# An antibody Fv against archaeal ribosomal protein S24e

The target, 30S ribosomal protein S24e: MEIIDRKDNPLLNRVEMRFVWNHEGKATPTRREMVEAAAKSEPNAKKELTYIKDVRTVFGKGRTEGIALIYSSAESASMEPSYVSARHKDLFEESPSESKESTE

The starting antibody Fv: VH: DVQLKQSGSSLVQPSQSLSVTCTVSGFSLTSYEVHWVRQSPGKGLEWLGVIWGSGKTDYNAAFISRLSITKDNSKSQVFFKMNSLQARDTAIYYCARDVNTNGNLSGMAYWGQGTSVTVSS VL: DIQVTQTPSSLSASLGGKVTITCKTSQDVGFFLAWYQHKPGKGPRLLIHYIDILEPGIPSRFSGSGSGRDYSFSISNLEPEDIATYYCLQLSDDPTFGGGTKLEIK

Backbone model:
Amino acid sequence: MEIIDRKDNPLLNRVEMRFVWNHEGKATPTRREMVEAAAKSEPNAKKELTYIKDVRTVFGKGRTEGIALIYSSAESASMEPSYVSARHKDLFEESPSESKESTE
Amino acid sequence: DVQLKQSGSSLVQPSQSLSVTCTVSGFSLTSYEVHWVRQSPGKGLEWLGVIWGSGKTDYNAAFISRLSITKDNSKSQVFFKMNSLQARDTAIYYCARDVNTNGNLSGMAYWGQGTSVTVSS
Amino acid sequence: DIQVTQTPSSLSASLGGKVTITCKTSQDVGFFLAWYQHKPGKGPRLLIHYIDILEPGIPSRFSGSGSGRDYSFSISNLEPEDIATYYCLQLSDDPTFGGGTKLEIK
Repeated sequence: MEIIDRKDNPLLNRVEMRFVWNHEGKATPTRREMVEAAAKSEPNAKKELTYIKDVRTVFGKGRTEGIALIYSSAESASMEPSYVSARHKDLFEESPSESKESTE
Repeated sequence: DVQLKQSGSSLVQPSQSLSVTCTVSGFSLTSYEVHWVRQSPGKGLEWLGVIWGSGKTDYNAAFISRLSITKDNSKSQVFFKMNSLQARDTAIYYCARDVNTNGNLSGMAYWGQGTSVTVSS
Repeated sequence: DIQVTQTPSSLSASLGGKVTITCKTSQDVGFFLAWYQHKPGKGPRLLIHYIDILEPGIPSRFSGSGSGRDYSFSISNLEPEDIATYYCLQLSDDPTFGGGTKLEIK
């Protein structure tokens, strides 16, 4: 994931990032993979407070583009439209049995 | 500092070939893409092609049959060759570096001084 | 290949005014759109890349916007130095310039 633009939005208590992901010869990244990559690129980001929006995949080029929103708090994140929050529901809420399958 | 220096102006007879050398400094040809663009009096700006850091090339479909872009990374040189020139090919030819260092083209921020090419019989 | 239709082809405006130039693409080009200024006797100058990111040294009176197939470029507080031809460039696939817009200031 390459971050092409990063903005602080203090009114909404979030970081707004435009990104490009080159995956030629690989599967299109999942929403979970994009959330994890975006949160990893931002200091002190929490993946549970990271939302991916406006995803566009350029088939044939193996390129995916989108917007990542990284909130500083759960209260600020509640400002997201319900349909966006629904797409991110349970991405990182793993059951205890599923979390044991994580690779190191 | 990033610089692109092109070989000088040319007067070319119809059906002859054009060769332009772009010598670069301040960056590695293995890290950045180099484009070729021409400016003609009647048509404005036209993108001709690009050579990638990897050495892969992409060409404008209208020119692909007569255009060749190659490079020598160790000499920091890019070579532009276009065959079978006609009067409509009279233009200023530029090499330009892309702003991006990876698998995307994003725009050309650094330009050579241009090579004026006149095709006349 | 992606076709780019740039409008208007020419434009006349007053000092201190605002102008807007548009580019329509035959396919969605996403973030991969740039804007150039070209003056007679000089090489092209990159003003904006990634739709709205100004290049270093470009005044904030230049701006870009758009998404999908529809992109706009604006100059506010027009100055005499803005007399030029302006081009958009899509880079989502093999790059394609728009036809250009010649700006004159009265």

The site lay mostly on the target's strands, where I4 and V20 offered nonpolar surface among charged residues such as R18, R56, R63 and E65, with K61 in a nearby helix. Light-chain F31, F32 and Y50 rested against this surface, while light-chain D28, D52 and D93 formed salt bridges with R56, R18 and K61, respectively.

All structures and binding effects here were predicted by a model, not measured in a laboratory. Residues are numbered sequentially along each chain, rather than by an antibody scheme.

## The light-chain loops and the target's arginines

Trial 1 introduced light-chain S92D, and predicted binding went sharply downward. In CDR-L3, S92 had hydrogen-bonded to target R63 through both side chain and backbone. Aspartate looks a natural partner for arginine, but the variant could not be placed reliably on the target, so no contacts explain the drop. The starting design remained the running best.

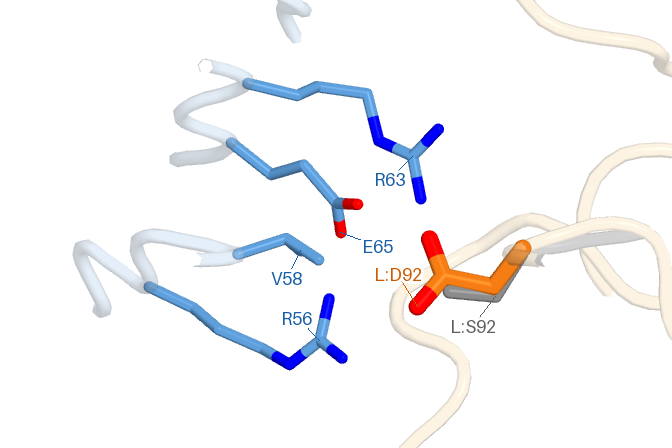
Light-chain S92D overlaid on the earlier design's pose, with the old side chain gray, the new one orange, and target R56, V58, R63 and E65 blue. In every panel, a dashed line is a polar contact in that particular model; the discussion ignores those that don't recur across predictions.

In trial 2, the variant with heavy-chain T101S and light-chain D52N/S92D/P95G showed better predicted binding and became the running best. D92 kept the backbone bond to target R63 and formed salt bridges with R56 and R63. In CDR-L2, N52 held target R18 by a hydrogen bond instead of a salt bridge, and heavy-chain K56 gained a salt bridge with target E24.

Neither S101 nor G95 made lasting contact. Since S92D had fared badly alone, its companions evidently mattered. Glycine may have loosened CDR-L3 enough to seat the aspartate, but no variant isolated that effect.

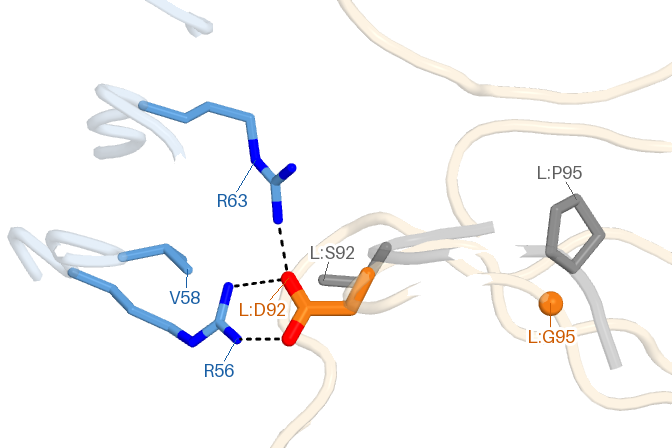
Light-chain S92D/P95G with target R56, V58 and R63.

Trial 3 combined heavy-chain D58Q/N104Y with light-chain F31D/I51E, and the variant was predicted to bind far less strongly than the running best. No dependable pose emerged. Three of the replaced residues had only grazed the target, whereas F31, in CDR-L1, had lain against I4, R18, E65 and G66. Swapping that ring for a negative charge near E65 is a plausible culprit, though an unproven one.

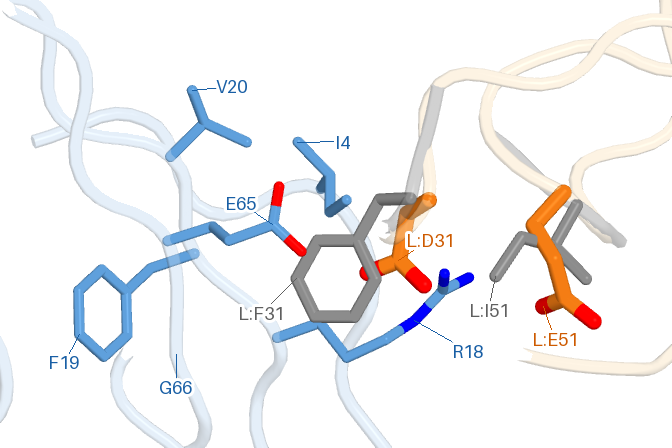
Light-chain F31D/I51E overlaid on the earlier design's pose, with target I4, R18, F19, V20, E65 and G66.

## CDR-H3 and the neighboring light-chain loops

Carrying heavy-chain N100I in trial 4, the binder was expected to attach much less firmly. N100 had brushed target E2, and isoleucine pressed against it, perhaps shielding the carboxylate from water without offering a hydrogen bond. Light-chain D28 also lost its backbone bond to target R56. New salt bridges to target K61, from heavy-chain D58 and light-chain D94, did not rescue the design.

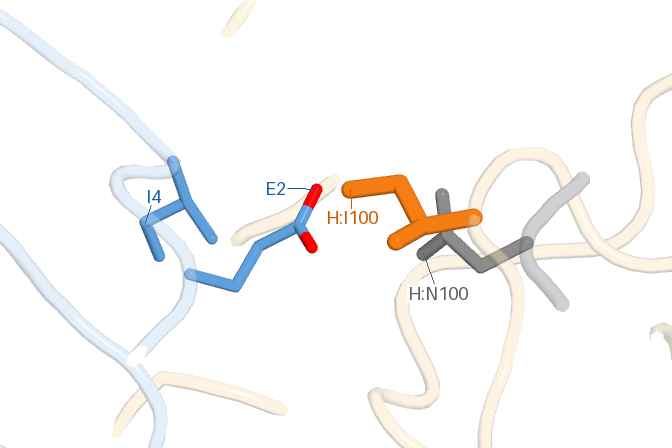
Heavy-chain N100I with target E2 and I4.

With heavy-chain G103T and light-chain G30Y/N52E/I53E in trial 5, computed binding fell steeply. The variant's placement was too uncertain to read. Previously, G103 had made a backbone bond to target N22, G30 had sat close to R56 and E65, and I53 had leaned on D5. Tyrosine may have crowded the interface, or the new glutamates may have been repelled by D5.

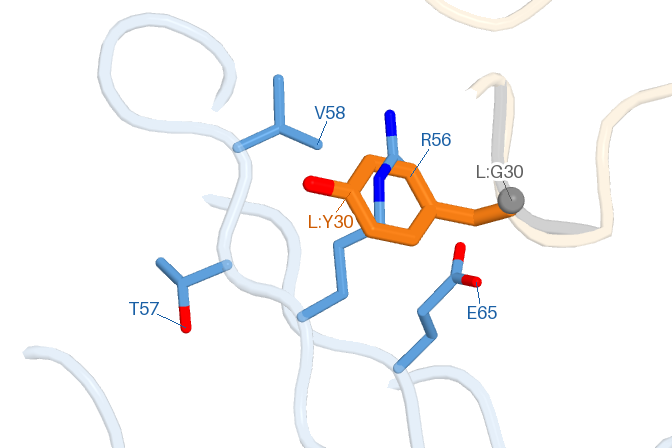
Light-chain G30Y overlaid on the earlier design's pose, with target R56, T57, V58 and E65.

The heavy-chain G103Q variant of trial 6 showed better predicted binding and became the running best. Glutamine preserved the backbone bond to target N22 and added a side chain that nestled against it. Next door, heavy-chain N104 gained a hydrogen bond to target E2. A flexible, neutral amide probably suited this polar patch by adding contact without burying a charge.

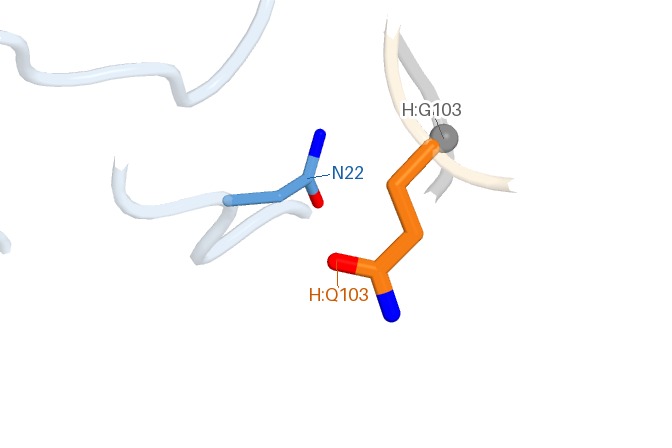
Heavy-chain G103Q with target N22.

## Light-chain position 92 and its surroundings

Trial 7 brought heavy-chain N104S together with light-chain D28V/F31W/D92R, and modelled binding was far weaker than for the running best. The model settled on no trustworthy pose. The mutations removed the acids that had paired with target R56 and R63, put a positive charge beside those arginines, enlarged the ring at 31 and shortened the side chain that had reached E2. Any of these could have hurt.

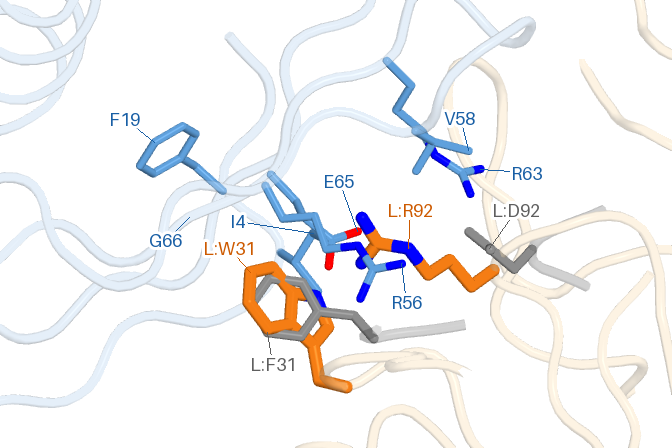
Light-chain F31W/D92R with target I4, F19, R56, V58, R63, E65 and G66.

Carrying heavy-chain N102D and light-chain I53L/D92S/G95L in trial 8, the binder was predicted to hold on much less firmly. Serine kept the backbone bond to target R63 and hydrogen-bonded to R56, but could not replace the salt bridges. Heavy-chain N104 also lost its bond to E2. L53 rested on target D5, while D102 and L95 made no consistent contact. Giving up the charge pairs may have contributed, as may losing the flexible glycine.

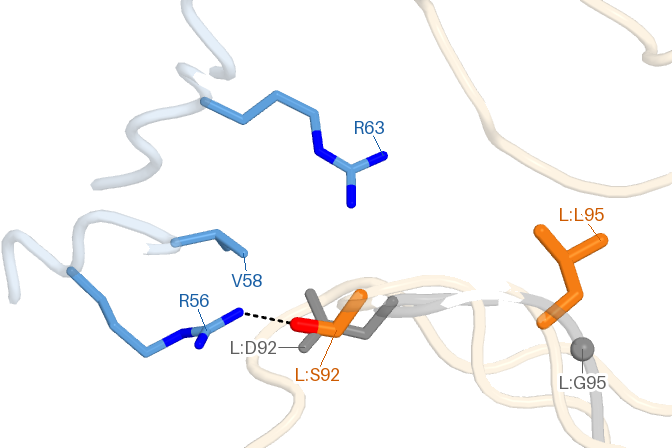
Light-chain D92S/G95L with target R56, V58 and R63.

Trial 9 tested heavy-chain N102S/Q103G/A109D with light-chain D92V, and predicted binding moved sharply downward. Valine lay against target V58 and K61 and kept the backbone bond to R63, but again the salt bridges were gone. Returning to glycine at 103 surrendered the side-chain contact with N22, and light-chain D28 lost its backbone bond to R56. Heavy-chain S102 and N100 gained hydrogen bonds to E2, apparently too little to compensate.

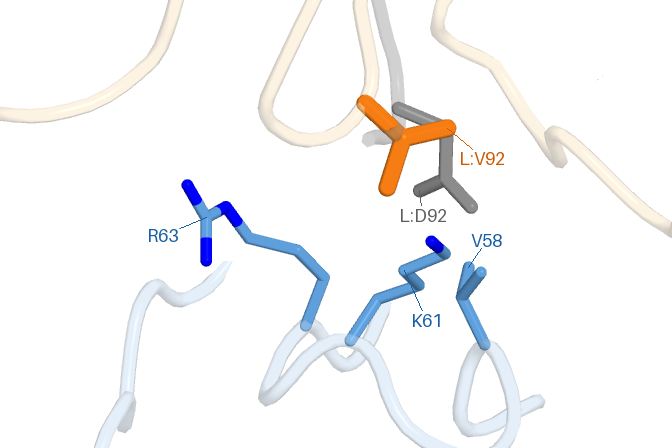
Light-chain D92V, with the old binder overlaid on the new pose, beside target V58, K61 and R63.

## Around target K61 and R18

In trial 10, the heavy-chain W52Y variant showed essentially unchanged predicted binding and was not kept. The CDR-H2 tryptophan had no steady partner, and tyrosine only skimmed target K61. Heavy-chain D58 gained a salt bridge with K61 while N104 lost its bond to E2, changes that may have offset each other.

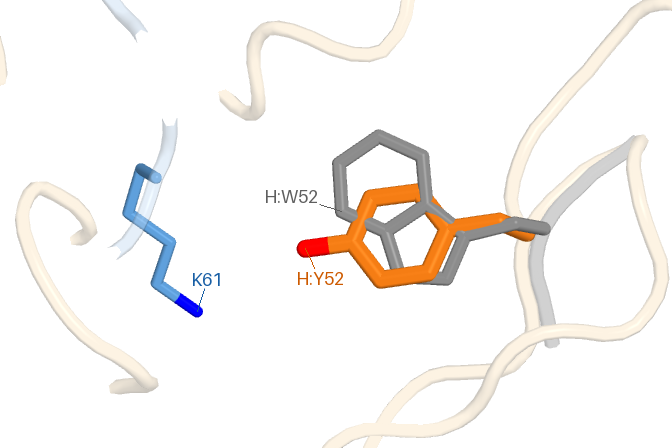
Heavy-chain W52Y with target K61.

Trial 11 joined heavy-chain E33Q/W52Y/A109D to light-chain N52T, and this variant was predicted to bind more strongly than the running best, which it replaced. Threonine kept the hydrogen bond to target R18 with a compact, neutral side chain. The salt bridge from heavy-chain D58 to K61 reappeared, while Q33 and D109 had no regular contact with the target. W52Y alone had made little difference, so the gain probably involved the other mutations, but the contacts do not show which.

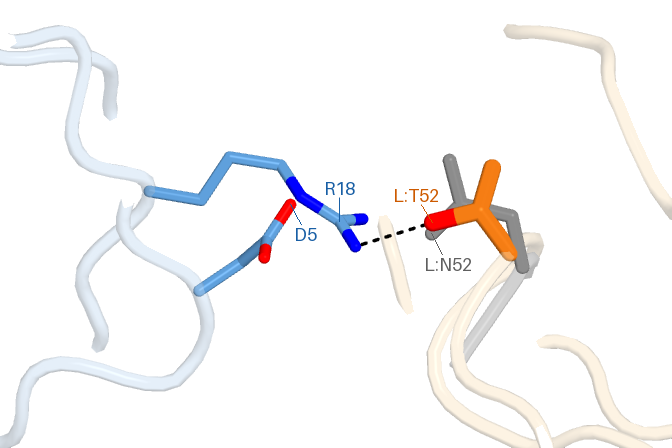
Light-chain N52T with target D5 and R18.

## The aromatic patch and its charged rim

Carrying light-chain F31Y in trial 12, the binder was expected to attach far less firmly. Tyrosine retained the contacts with target I4, R18 and E65, but met G66 through a hydrogen bond to its backbone, where phenylalanine had simply lain against it. The large penalty is not obvious from these contacts. The spot may be too snug for a hydroxyl, or the new bond may not repay the cost of taking that group out of water.

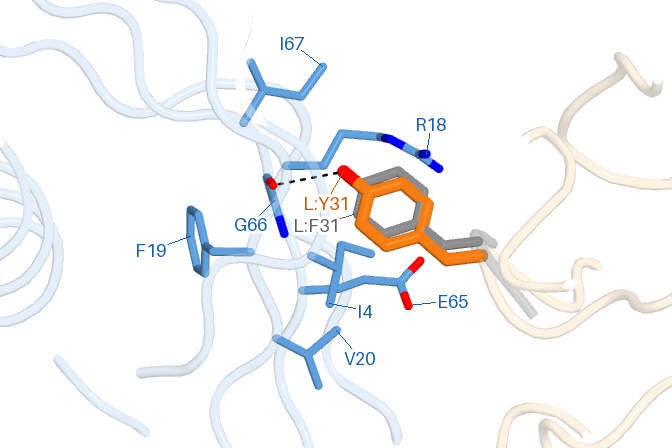
Light-chain F31Y with target I4, R18, F19, V20, E65, G66 and I67.

Light-chain D94S, in trial 13, left computed binding about level and was not carried forward. The aspartate had been only loosely in touch with target K61, and serine made no lasting contact. With light-chain D93 and heavy-chain D58 already pairing with that lysine, another acid was probably dispensable.

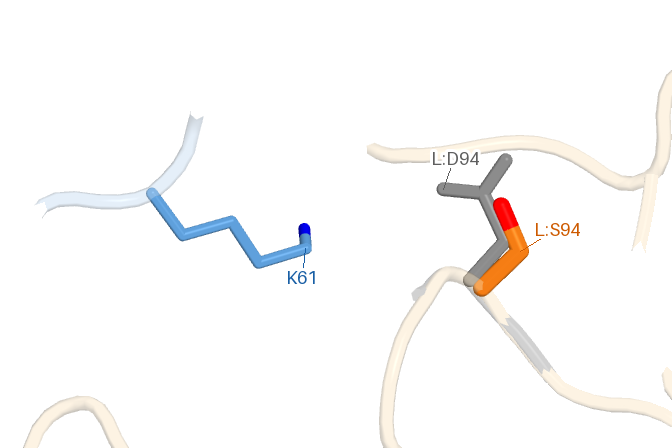
Light-chain D94S with target K61.

In trial 14, the variant with heavy-chain Y52E and light-chain F31Y/I51T/T52I showed much poorer predicted binding. Its position on the target was unresolved. It included F31Y, already costly alone, and isoleucine removed the hydroxyl available to bond with target R18. The effects of the mutations at the more peripheral heavy-chain 52 and light-chain 51 could not be separated from these.

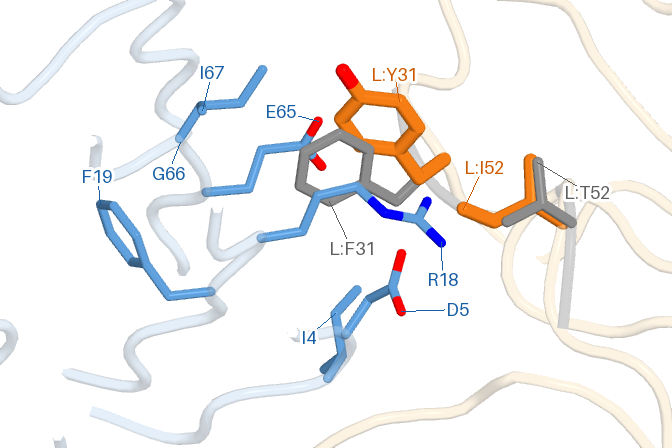
Light-chain F31Y/T52I overlaid on the earlier design's pose, with target I4, D5, R18, F19, E65, G66 and I67.

Trial 15 made light-chain T52E alone, and the variant was predicted to bind far less strongly than the running best. Glutamate replaced the hydrogen bond to target R18 with salt bridges to R18 and K7, but also brought its charge close to D5. That repulsion may have outweighed the new pairs. The shorter aspartate of the starting design had paired with R18, so reach probably mattered as well as charge.

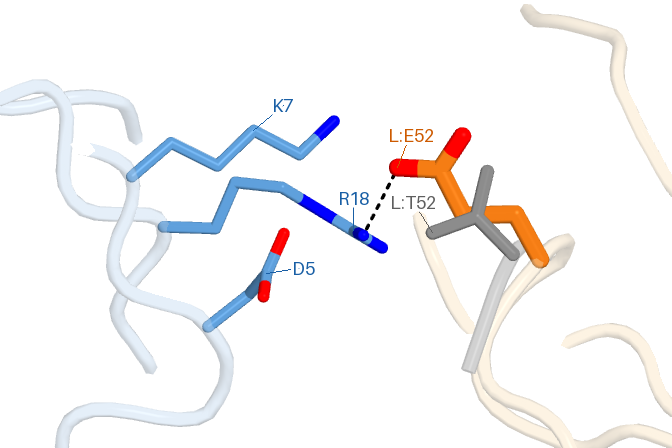
Light-chain T52E with target D5, K7 and R18.

Carrying heavy-chain D58S and light-chain I51T/T52I/D92K in trial 16, the binder was expected to grip much less firmly. No credible pose was found. The mutations removed the side chains that had paired with target K61, R18, R56 and R63. Lysine at 92 would presumably also repel those last two arginines, although its share of the loss is unknown.

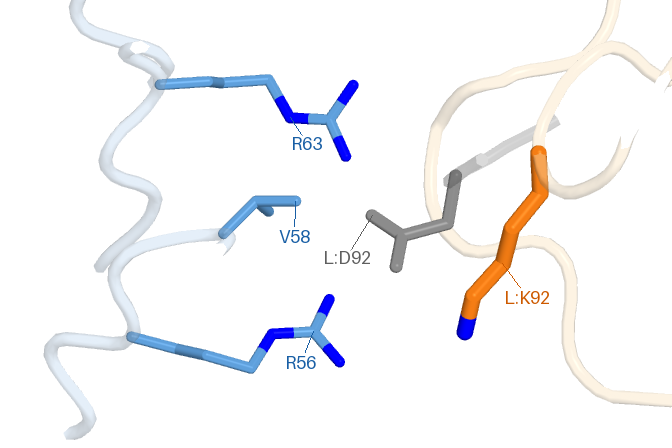
Light-chain D92K with target R56, V58 and R63.

## What this target wants from a binder

The overall best design came from trial 11. It carried heavy-chain E33Q/W52Y/T101S/G103Q/A109D and light-chain D52T/S92D/P95G, and was predicted to bind far better than the start, with a confidently modelled interface.

Its sequence: VH: DVQLKQSGSSLVQPSQSLSVTCTVSGFSLTSYQVHWVRQSPGKGLEWLGVIYGSGKTDYNAAFISRLSITKDNSKSQVFFKMNSLQARDTAIYYCARDVNSNQNLSGMDYWGQGTSVTVSS VL: DIQVTQTPSSLSASLGGKVTITCKTSQDVGFFLAWYQHKPGKGPRLLIHYITILEPGIPSRFSGSGSGRDYSFSISNLEPEDIATYYCLQLDDDGTFGGGTKLEIK

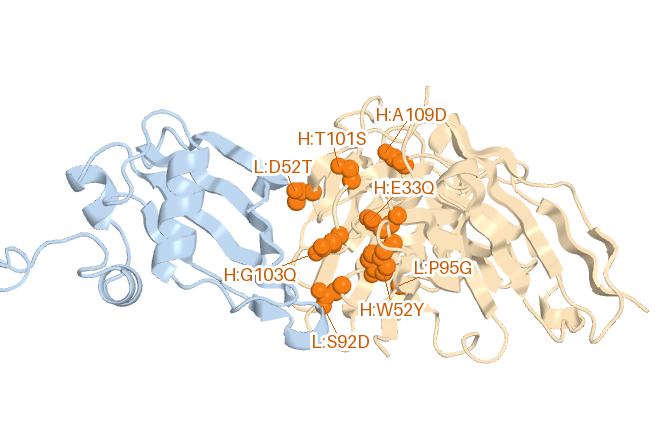
The whole final complex, with the target pale blue, the binder pale orange and side chains that differ from the start as orange spheres.

The predictions favor an aromatic core from light-chain F31, F32 and Y50, covering target I4, V20 and their neighbors. Position 31 did best as phenylalanine, and even an added hydroxyl was costly.

Around that core, they favor matched charges: light-chain D92 toward target R56 and R63, light-chain D93 and heavy-chain D58 toward K61, and heavy-chain K56 toward E24. D92 succeeded only in designs that also had light-chain G95 and the other changes made with it, and every variant that replaced it fared worse, always alongside other mutations.

Neutral polar side chains are favored elsewhere: threonine or asparagine at light-chain 52 for target R18, glutamine at heavy-chain 103 against N22, and asparagines at heavy-chain 102 and 104 for E2. The backbone bond from light-chain D28 to R56 also appears worth preserving.

The predictions argue against isoleucine at heavy-chain 100, glutamate at light-chain 52 and, less directly, a positive charge at light-chain 92. On this mixed surface, an extra salt bridge or hydrogen bond was not enough by itself to improve predicted binding.